# Shaping an antibody against a Bradyrhizobium helix-turn-helix protein

The starting design is an antibody Fv whose heavy and light chains sit across several short helices and their connecting loops. These belong to the target, an HTH cro/C1-type domain-containing protein from an unclassified Bradyrhizobium. Every structure and binding effect here comes from computation, not measurement.

Target sequence: MNKVQRIKSPSGEDMVVLSAADYERLVEAAEDQRDSEIAERSRKAIERGEIETLTSAEAKELLATKSPLAFWRNKRGLTQGALSKASGVAQGFISEIEAGNKPGTAATLKKLATVLKLTVDDLI

Starting design: VH: QVQLQQSGAEVKKPGSSVKVSCKASGGTFRNGAISWVRQAPGQGLEWMGGIFLYNDSTNYAQKFQGRVTITADESTSTAYMELSSLRSEDTAVYYCAQIGFSSDRDEYWGKGTLVTVSS VL: SYVLTQPPSASGTPGQRVAISCSGSNSDDDDSGFHWYQQLPGAAPKLLIYSNSNRGSGVPDRFSGSNSGTSASLAISRLQSEDEADYYCAALDGSDDTWVFGGGTKVTVL

This is the structural model for those sequences.
Amino acid sequence: MNKVQRIKSPSGEDMVVLSAADYERLVEAAEDQRDSEIAERSRKAIERGEIETLTSAEAKELLATKSPLAFWRNKRGLTQGALSKASGVAQGFISEIEAGNKPGTAATLKKLATVLKLTVDDLI
Amino acid sequence: QVQLQQSGAEVKKPGSSVKVSCKASGGTFRNGAISWVRQAPGQGLEWMGGIFLYNDSTNYAQKFQGRVTITADESTSTAYMELSSLRSEDTAVYYCAQIGFSSDRDEYWGKGTLVTVSS
Amino acid sequence: SYVLTQPPSASGTPGQRVAISCSGSNSDDDDSGFHWYQQLPGAAPKLLIYSNSNRGSGVPDRFSGSNSGTSASLAISRLQSEDEADYYCAALDGSDDTWVFGGGTKVTVL
């Protein structure tokens, strides 16, 4: 590590002079530490049961499905009518979303995700 | 066929709490949701809150937020509603209702529990 | 806050058709699934209609439901004396995901 030179900005701030290479190394190290922290938080959340995990077969089914909503609704054991009763979303809207005829608004998907204990992103 | 058995009538003083039970039999307890609905004498129905049995997720009406707690015990197939800081206007019949997730045409209601709040 | 408005009463003679309206105070939700409940004197409520138009178990086909955006209607055709009861609509308040009942409609068979 080369000696760090210190200077004053015109406003009197303490500043340091770094090579571009040293700057890039520091940025990369901070990013790597942040990525490692995110991974550890995700692992602990799974261990606490905060994030639902899928079996390999379920993950393959979810990746292949035309309707994430139908996948998750079936995994929770709900009929379309039962999801409608619990979420307050009309059954016709649920049917059209699962058929791919309507995308569903964010507000509609949030009502459904709340009942299914998911995020809106899980349904898109 | 699901049947819902509610705990018996209660007389309470203002400022106290009440905990009403709702025991399900004849079905799968984890596959559904329980709602709590009350009805004051001569009045309409009022939704208080509910719980999804598969994950214990709760939601409460704004009016009762902070005073109501809804819980479920899978080992006994029983849901509970606890209402604290009771007032005379909390005098009502308290119903539990269960929505089954595998049959959407059926909805089961308890017979109700009268809670009387008087000094 | 979200309110469902029903007429306080409705009446008809046996054989007639009676319709009960349920109007939501928020006009922004076009995805609402309205439910209807019958409460006979001294009894717990019973599901009649769920998700606007689906009949609950054991409900005769003379009960029907429909919706138009933020409003719903329950119709009782071929009115019978046993239909004398209180009727409630219910829907989700989309702003906080809480359920709301209408004020109820007392149906009298003359």

Antibody residues carry H: for heavy or L: for light, and target residues have no prefix. Numbering runs sequentially along each chain, not by an antibody scheme.

CDR-H2 lies against R76, V115 and K117, while CDR-H3 follows L78 to K85. Both chains surround K85, which forms a salt bridge with H:E107. CDR-L1 runs along G88 and A90 and reaches K111, CDR-L2 hydrogen-bonds to S84 and Q91, and CDR-L3 extends to K110.

Each step alters the best design so far, and its changes are kept only if the prediction improves.

## Step 1: L:D29S and L:D31K

Will the target be bound less tightly after L:D29S and L:D31K? Yes, far less tightly, the prediction says.

Both aspartates form salt bridges with K111, and L:D31 also hydrogen-bonds to T108 and rests against F93. Serine removes one negative charge and lysine reverses the other, which probably sets up repulsion with K111. The variant finds no dependable placement, and the two effects cannot be separated.

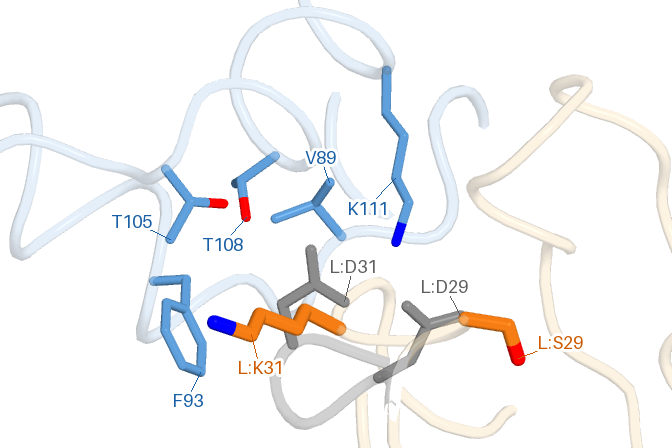
L:D31K and L:D29S laid onto the earlier pose near F93, T108 and K111, with old side chains gray, new ones orange and target residues blue. Each close-up shows one of several predicted models, with close polar atoms joined by dashes; the text goes by what most predictions agree on, which may be fewer bonds.

## Step 2: H:Y54F and L:G33A

How would H:Y54F with L:G33A change the interaction? It is predicted to weaken it greatly.

H:Y54 lies against R76 and hydrogen-bonds to the V115 backbone, and phenylalanine lacks the hydroxyl for such a bond. L:G33 makes a backbone hydrogen bond with G88, where alanine adds a methyl group. The variant's position is too uncertain to show whether either difference matters.

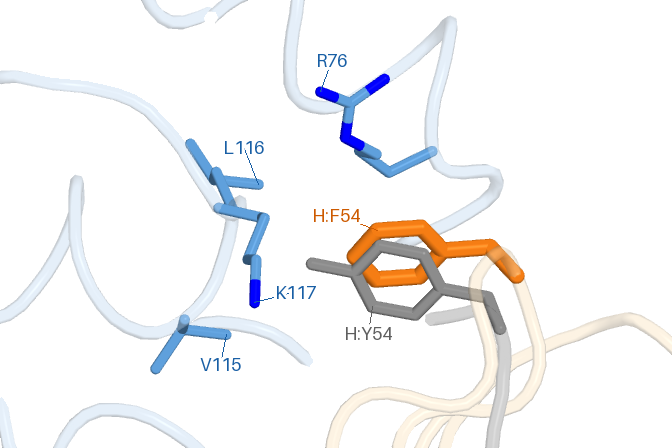
H:Y54F beside R76, V115, L116 and K117.

## Step 3: H:I99L

What verdict would you give H:I99L? Strongly unfavourable; computed binding falls a long way.

H:I99 presses against K85. Leucine is just as large and hydrophobic but branches one carbon farther from the backbone. That might fit poorly among these particular neighbours, but no reliable complex emerges, and the contacts do not explain so large a loss.

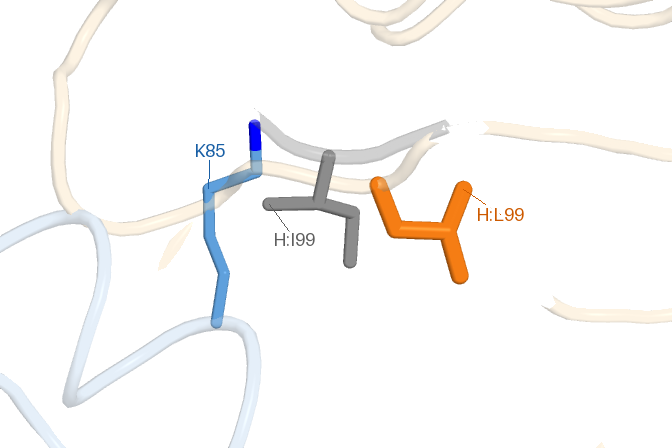
H:I99L laid onto the earlier pose beside K85.

## Step 4: H:F52I and L:D97L

Is the variant with H:F52I and L:D97L predicted to bind more strongly? Yes, it appears to bind much more strongly.

H:I52 keeps the contact that phenylalanine makes with V115. L:L97 gives up the salt bridge to K110 and settles against T114. An exposed salt bridge can be worth little because water competes for both charges, so covering the helix with a nonpolar group may pay better. The credit belongs to the pair, and both changes carry forward.

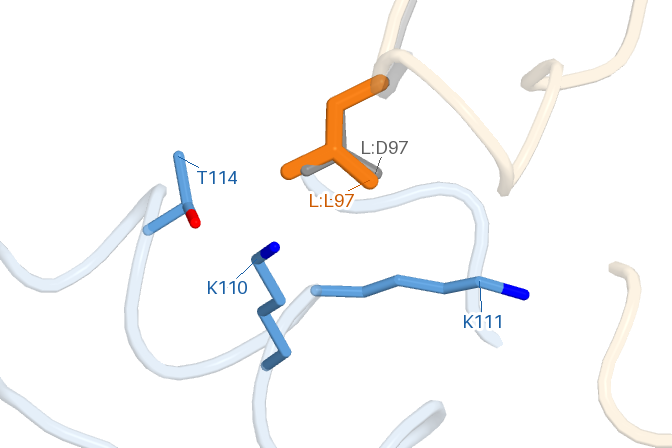
L:D97L beside K110, K111 and T114.

## Step 5: H:F101I and L:L92F

Are H:F101I and L:L92F likely to harm binding? Yes, they are predicted to be very harmful.

H:F101 covers L78 while its backbone pairs with T79, and L:L92 lies against K111. Isoleucine offers less surface than the ring it replaces, and phenylalanine needs more room than leucine. A gap at one site or crowding at the other could explain why the model cannot settle on a pose.

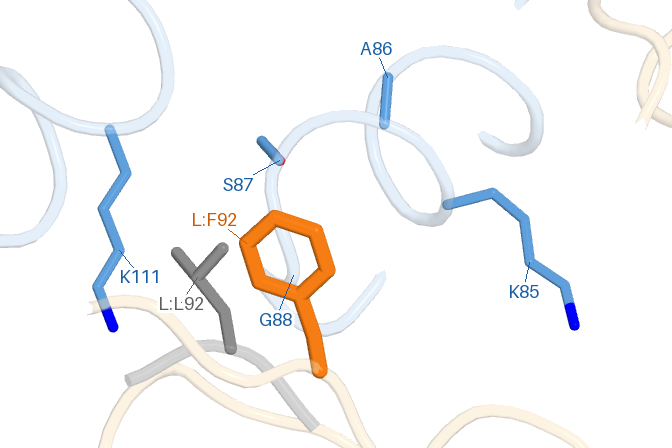
L:L92F with K85, A86, S87, G88 and K111.

## Step 6: H:N55S

Will the target be bound less tightly after H:N55S? No, more tightly, according to the model.

Asparagine and serine both lie against K117, in a target loop. A smaller polar side chain may sit more comfortably beside the lysine, though the unchanged contact does not explain the gain. H:S55 joins the best design so far.

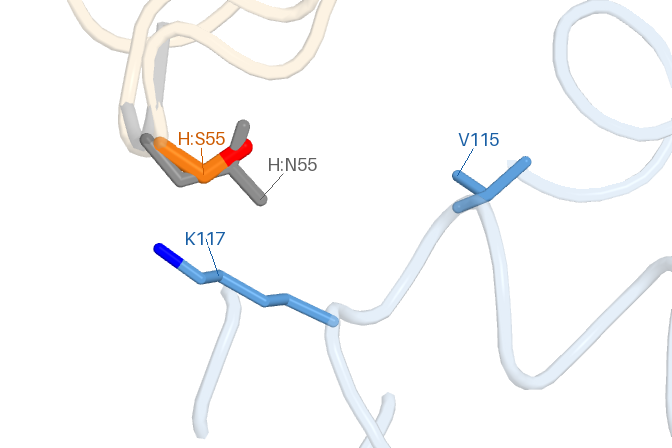
H:N55S beside V115 and K117.

## Step 7: L:D30N

How would L:D30N change the interaction? It would weaken it sharply, by this prediction.

L:D30 rests against F93, whereas asparagine only grazes G88, and the antibody shifts. H:N31 and H:G32 find G77, and H:D104 hydrogen-bonds to T79, but H:I52 loses its contact with V115, H:Y54 its bond to V115, and H:I99 its contact with K85. Since the two side chains have similar shapes, the negative charge may help position CDR-L1 on this lysine-rich surface.

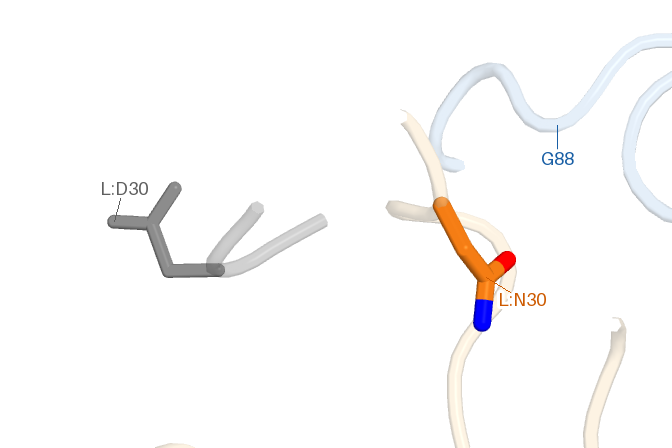
L:D30N near G88, with the old binder laid onto the new pose.

## Step 8: H:I99W and L:Y50N

What verdict would you give H:I99W with L:Y50N? Very unfavourable; predicted binding drops steeply.

H:I99 fits against K85 and A86, and the framework residue L:Y50 also lines K85. Tryptophan may overfill one side of this pocket while asparagine strips an aromatic wall from another. With no credible placement for the variant, either remains a possible cause.

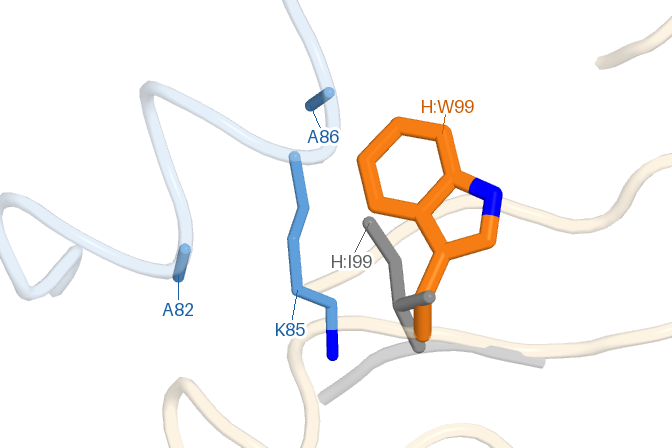
H:I99W laid onto the earlier pose near A82, K85 and A86.

## Step 9: H:I99Y and L:H35Y

Is the variant with H:I99Y and L:H35Y predicted to bind more strongly? No, it appears to bind far more weakly.

L:H35 lies against K85 and hydrogen-bonds to its backbone, while H:I99 touches K85 and A86. Tyrosine is larger than either and cannot put a hydrogen-bonding group where histidine does. Crowding around K85 is plausible, although the complex is too ill-defined to confirm it.

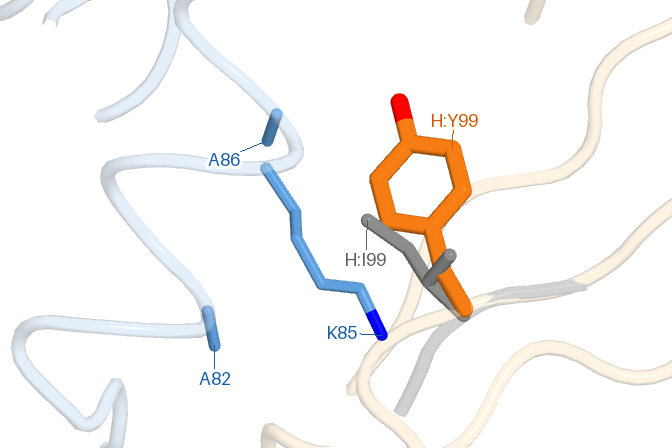
H:I99Y laid onto the earlier pose near A82, K85 and A86.

## Step 10: H:I99L and H:R105V

Are H:I99L and H:R105V likely to harm binding? No, the prediction is that they help.

H:L99 keeps the contacts with K85 and A86. Where H:R105 only brushes K85, valine sits against both G81 and K85. H:D104 lets go of G81, A82 and K85, while the framework joins in: L:Y37 hydrogen-bonds to K85 and L:L47 lines it.

Removing a positive charge beside the lysine may let the pocket close around it. H:I99L fares badly alone in step 3, so its effect seems to depend on context, which now includes the changes from steps 4 and 6 as well as valine. Both changes carry forward.

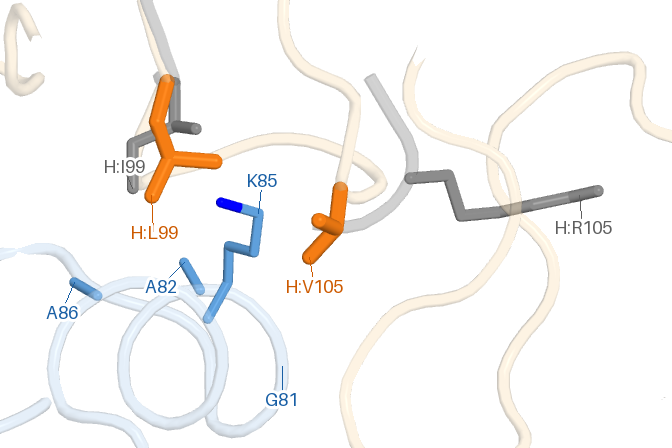
H:I99L and H:R105V beside G81, A82, K85 and A86.

## Step 11: H:Y54F and L:S32R

Will the target be bound less tightly after H:Y54F and L:S32R? Yes, much less tightly in the model.

H:F54 stays on R76, trades L78 for L116 and loses the bond to V115. L:R32, like serine, merely skims G88 and A90. The light chain gains contacts with V89, G88 and K85, but CDR-H3 loosens: H:L99 leaves A86, H:V105 leaves K85, and H:F101 loses its backbone bond with T79. A bulky positive residue in the acidic CDR-L1 may disturb how the antibody sits.

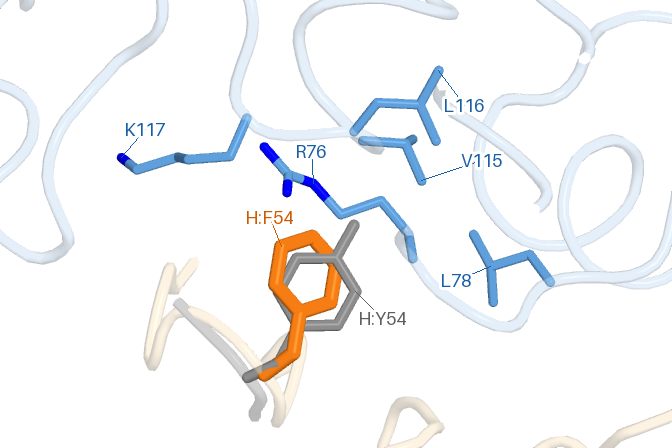
H:Y54F with R76, L78, V115, L116 and K117.

## Step 12: H:Y54F

How would H:Y54F alone change the interaction? It likely wouldn't; predicted binding is about the same.

The bond to V115 and the contact with L78 disappear again, but the ring lies against R76, L116 and K117, which may compensate. The hydroxyl therefore looks dispensable here, pointing to L:S32R, alone or in combination, as the trouble in step 11. With no gain, tyrosine stays.

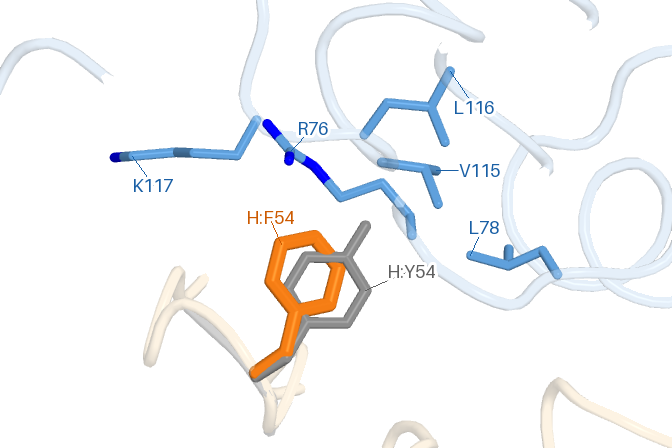
H:Y54F among R76, L78, V115, L116 and K117.

## Step 13: L:D30L and L:Y50H

What verdict would you give L:D30L with L:Y50H? Highly unfavourable; modelled binding goes far down.

In the best design so far, L:D30 lightly touches F93 and L:Y50 lies against G81. Neither replacement keeps a consistent contact, and the antibody moves. As in step 7, losing the charge at L:D30 accompanies a shift, but the smaller histidine ring could also be responsible.

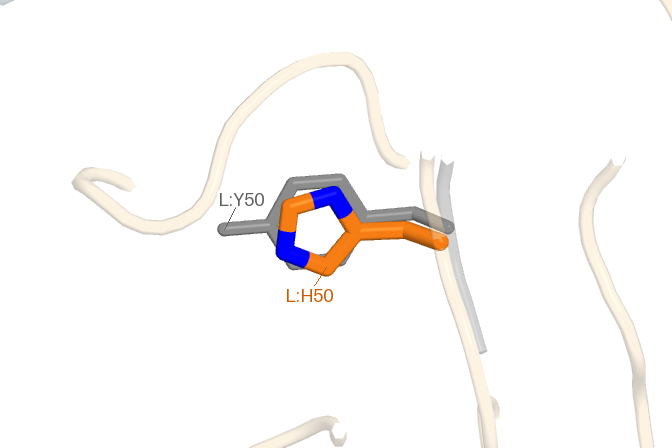
L:Y50H with the old binder laid onto the new pose, and no target residue close enough to draw.

## Step 14: H:S103K and L:D31E

Is the variant with H:S103K and L:D31E predicted to bind more strongly? No, it appears to bind more weakly.

H:K103, like serine, hardly reaches T79. L:E31 keeps the backbone bond with A90 but loses aspartate's contact with F93, hydrogen bond to T108 and salt bridge with K111. Its extra carbon probably puts the same charge in a less useful place, although the added lysine may contribute to the loss.

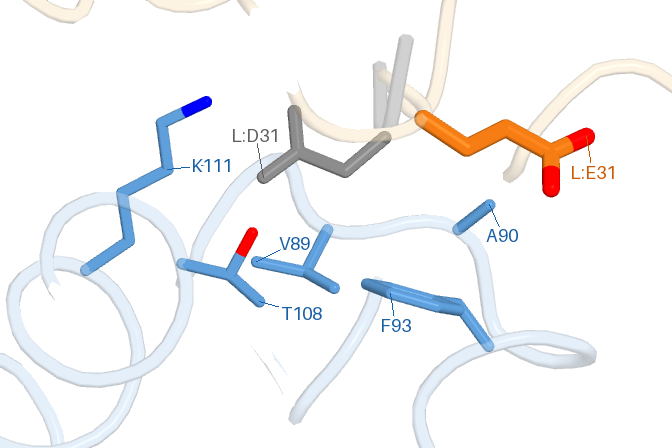
L:D31E beside V89, A90, F93, T108 and K111.

## Step 15: H:Y54F and L:G33A

Are H:Y54F and L:G33A likely to harm binding in the best design so far? No, they are predicted to be roughly neutral.

H:F54 again exchanges the V115 bond and the L78 contact for L116 and K117. L:A33 preserves the backbone bond with G88 and also nestles against G88 and V89. This same pair causes a large predicted loss in step 2, so the changes kept since then may have made the interface more tolerant. Neither change is adopted.

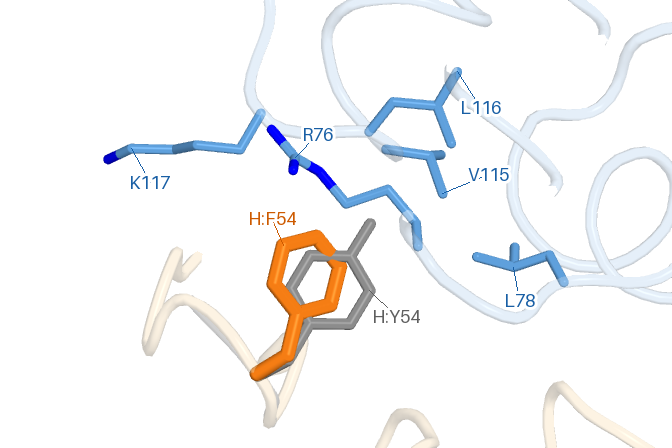
H:Y54F alongside R76, L78, V115, L116 and K117.

## What this target wants from a binder

The best design overall comes from step 10 and carries H:F52I, H:N55S, H:I99L, H:R105V and L:D97L. Its interface is modelled with confidence, and it is predicted to bind far better than the starting design.

Its sequence: VH: QVQLQQSGAEVKKPGSSVKVSCKASGGTFRNGAISWVRQAPGQGLEWMGGIILYSDSTNYAQKFQGRVTITADESTSTAYMELSSLRSEDTAVYYCAQLGFSSDVDEYWGKGTLVTVSS VL: SYVLTQPPSASGTPGQRVAISCSGSNSDDDDSGFHWYQQLPGAAPKLLIYSNSNRGSGVPDRFSGSNSGTSASLAISRLQSEDEADYYCAALDGSDLTWVFGGGTKVTVL

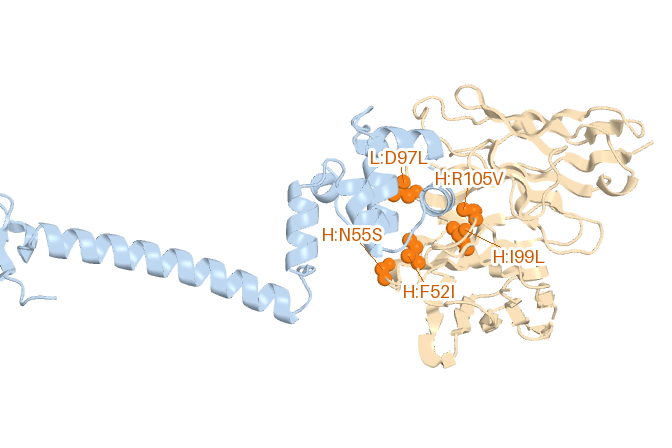
The whole final complex, with the target pale blue, the binder pale orange and side chains that differ from the start as orange spheres.

The predictions favor a close-fitting pocket for K85. Moderate-sized aliphatic residues, H:L99, H:V105 and L:L47, line the lysine, while H:E107 pairs with its charge and L:Y37 and L:H35 supply hydrogen bonds. Variants with large aromatics at H:99 fare poorly, though each has a second change.

Around K111, they favor an acidic CDR-L1, with L:D29 and L:D31 making salt bridges and L:D30 apparently steadying the pose. The short reach of L:D31 seems suited to T108 and K111. Charge pairing is not needed everywhere, since the nonpolar L:L97 lies against K110 and T114.

Toward R76, L78 and K117, the favored design has a tyrosine at H:54, where phenylalanine does about as well, a small polar H:S55, and H:F101 covering L78. It also retains backbone bonds to T79, G88 and A90, and the hydrogen bonds from CDR-L2 to S84 and Q91.

The predictions argue against adding positive charge to CDR-L1, removing its acids, crowding K85 or shrinking L:Y50, though most of this evidence comes from paired changes. They also favor retesting a change once the design around it has moved on.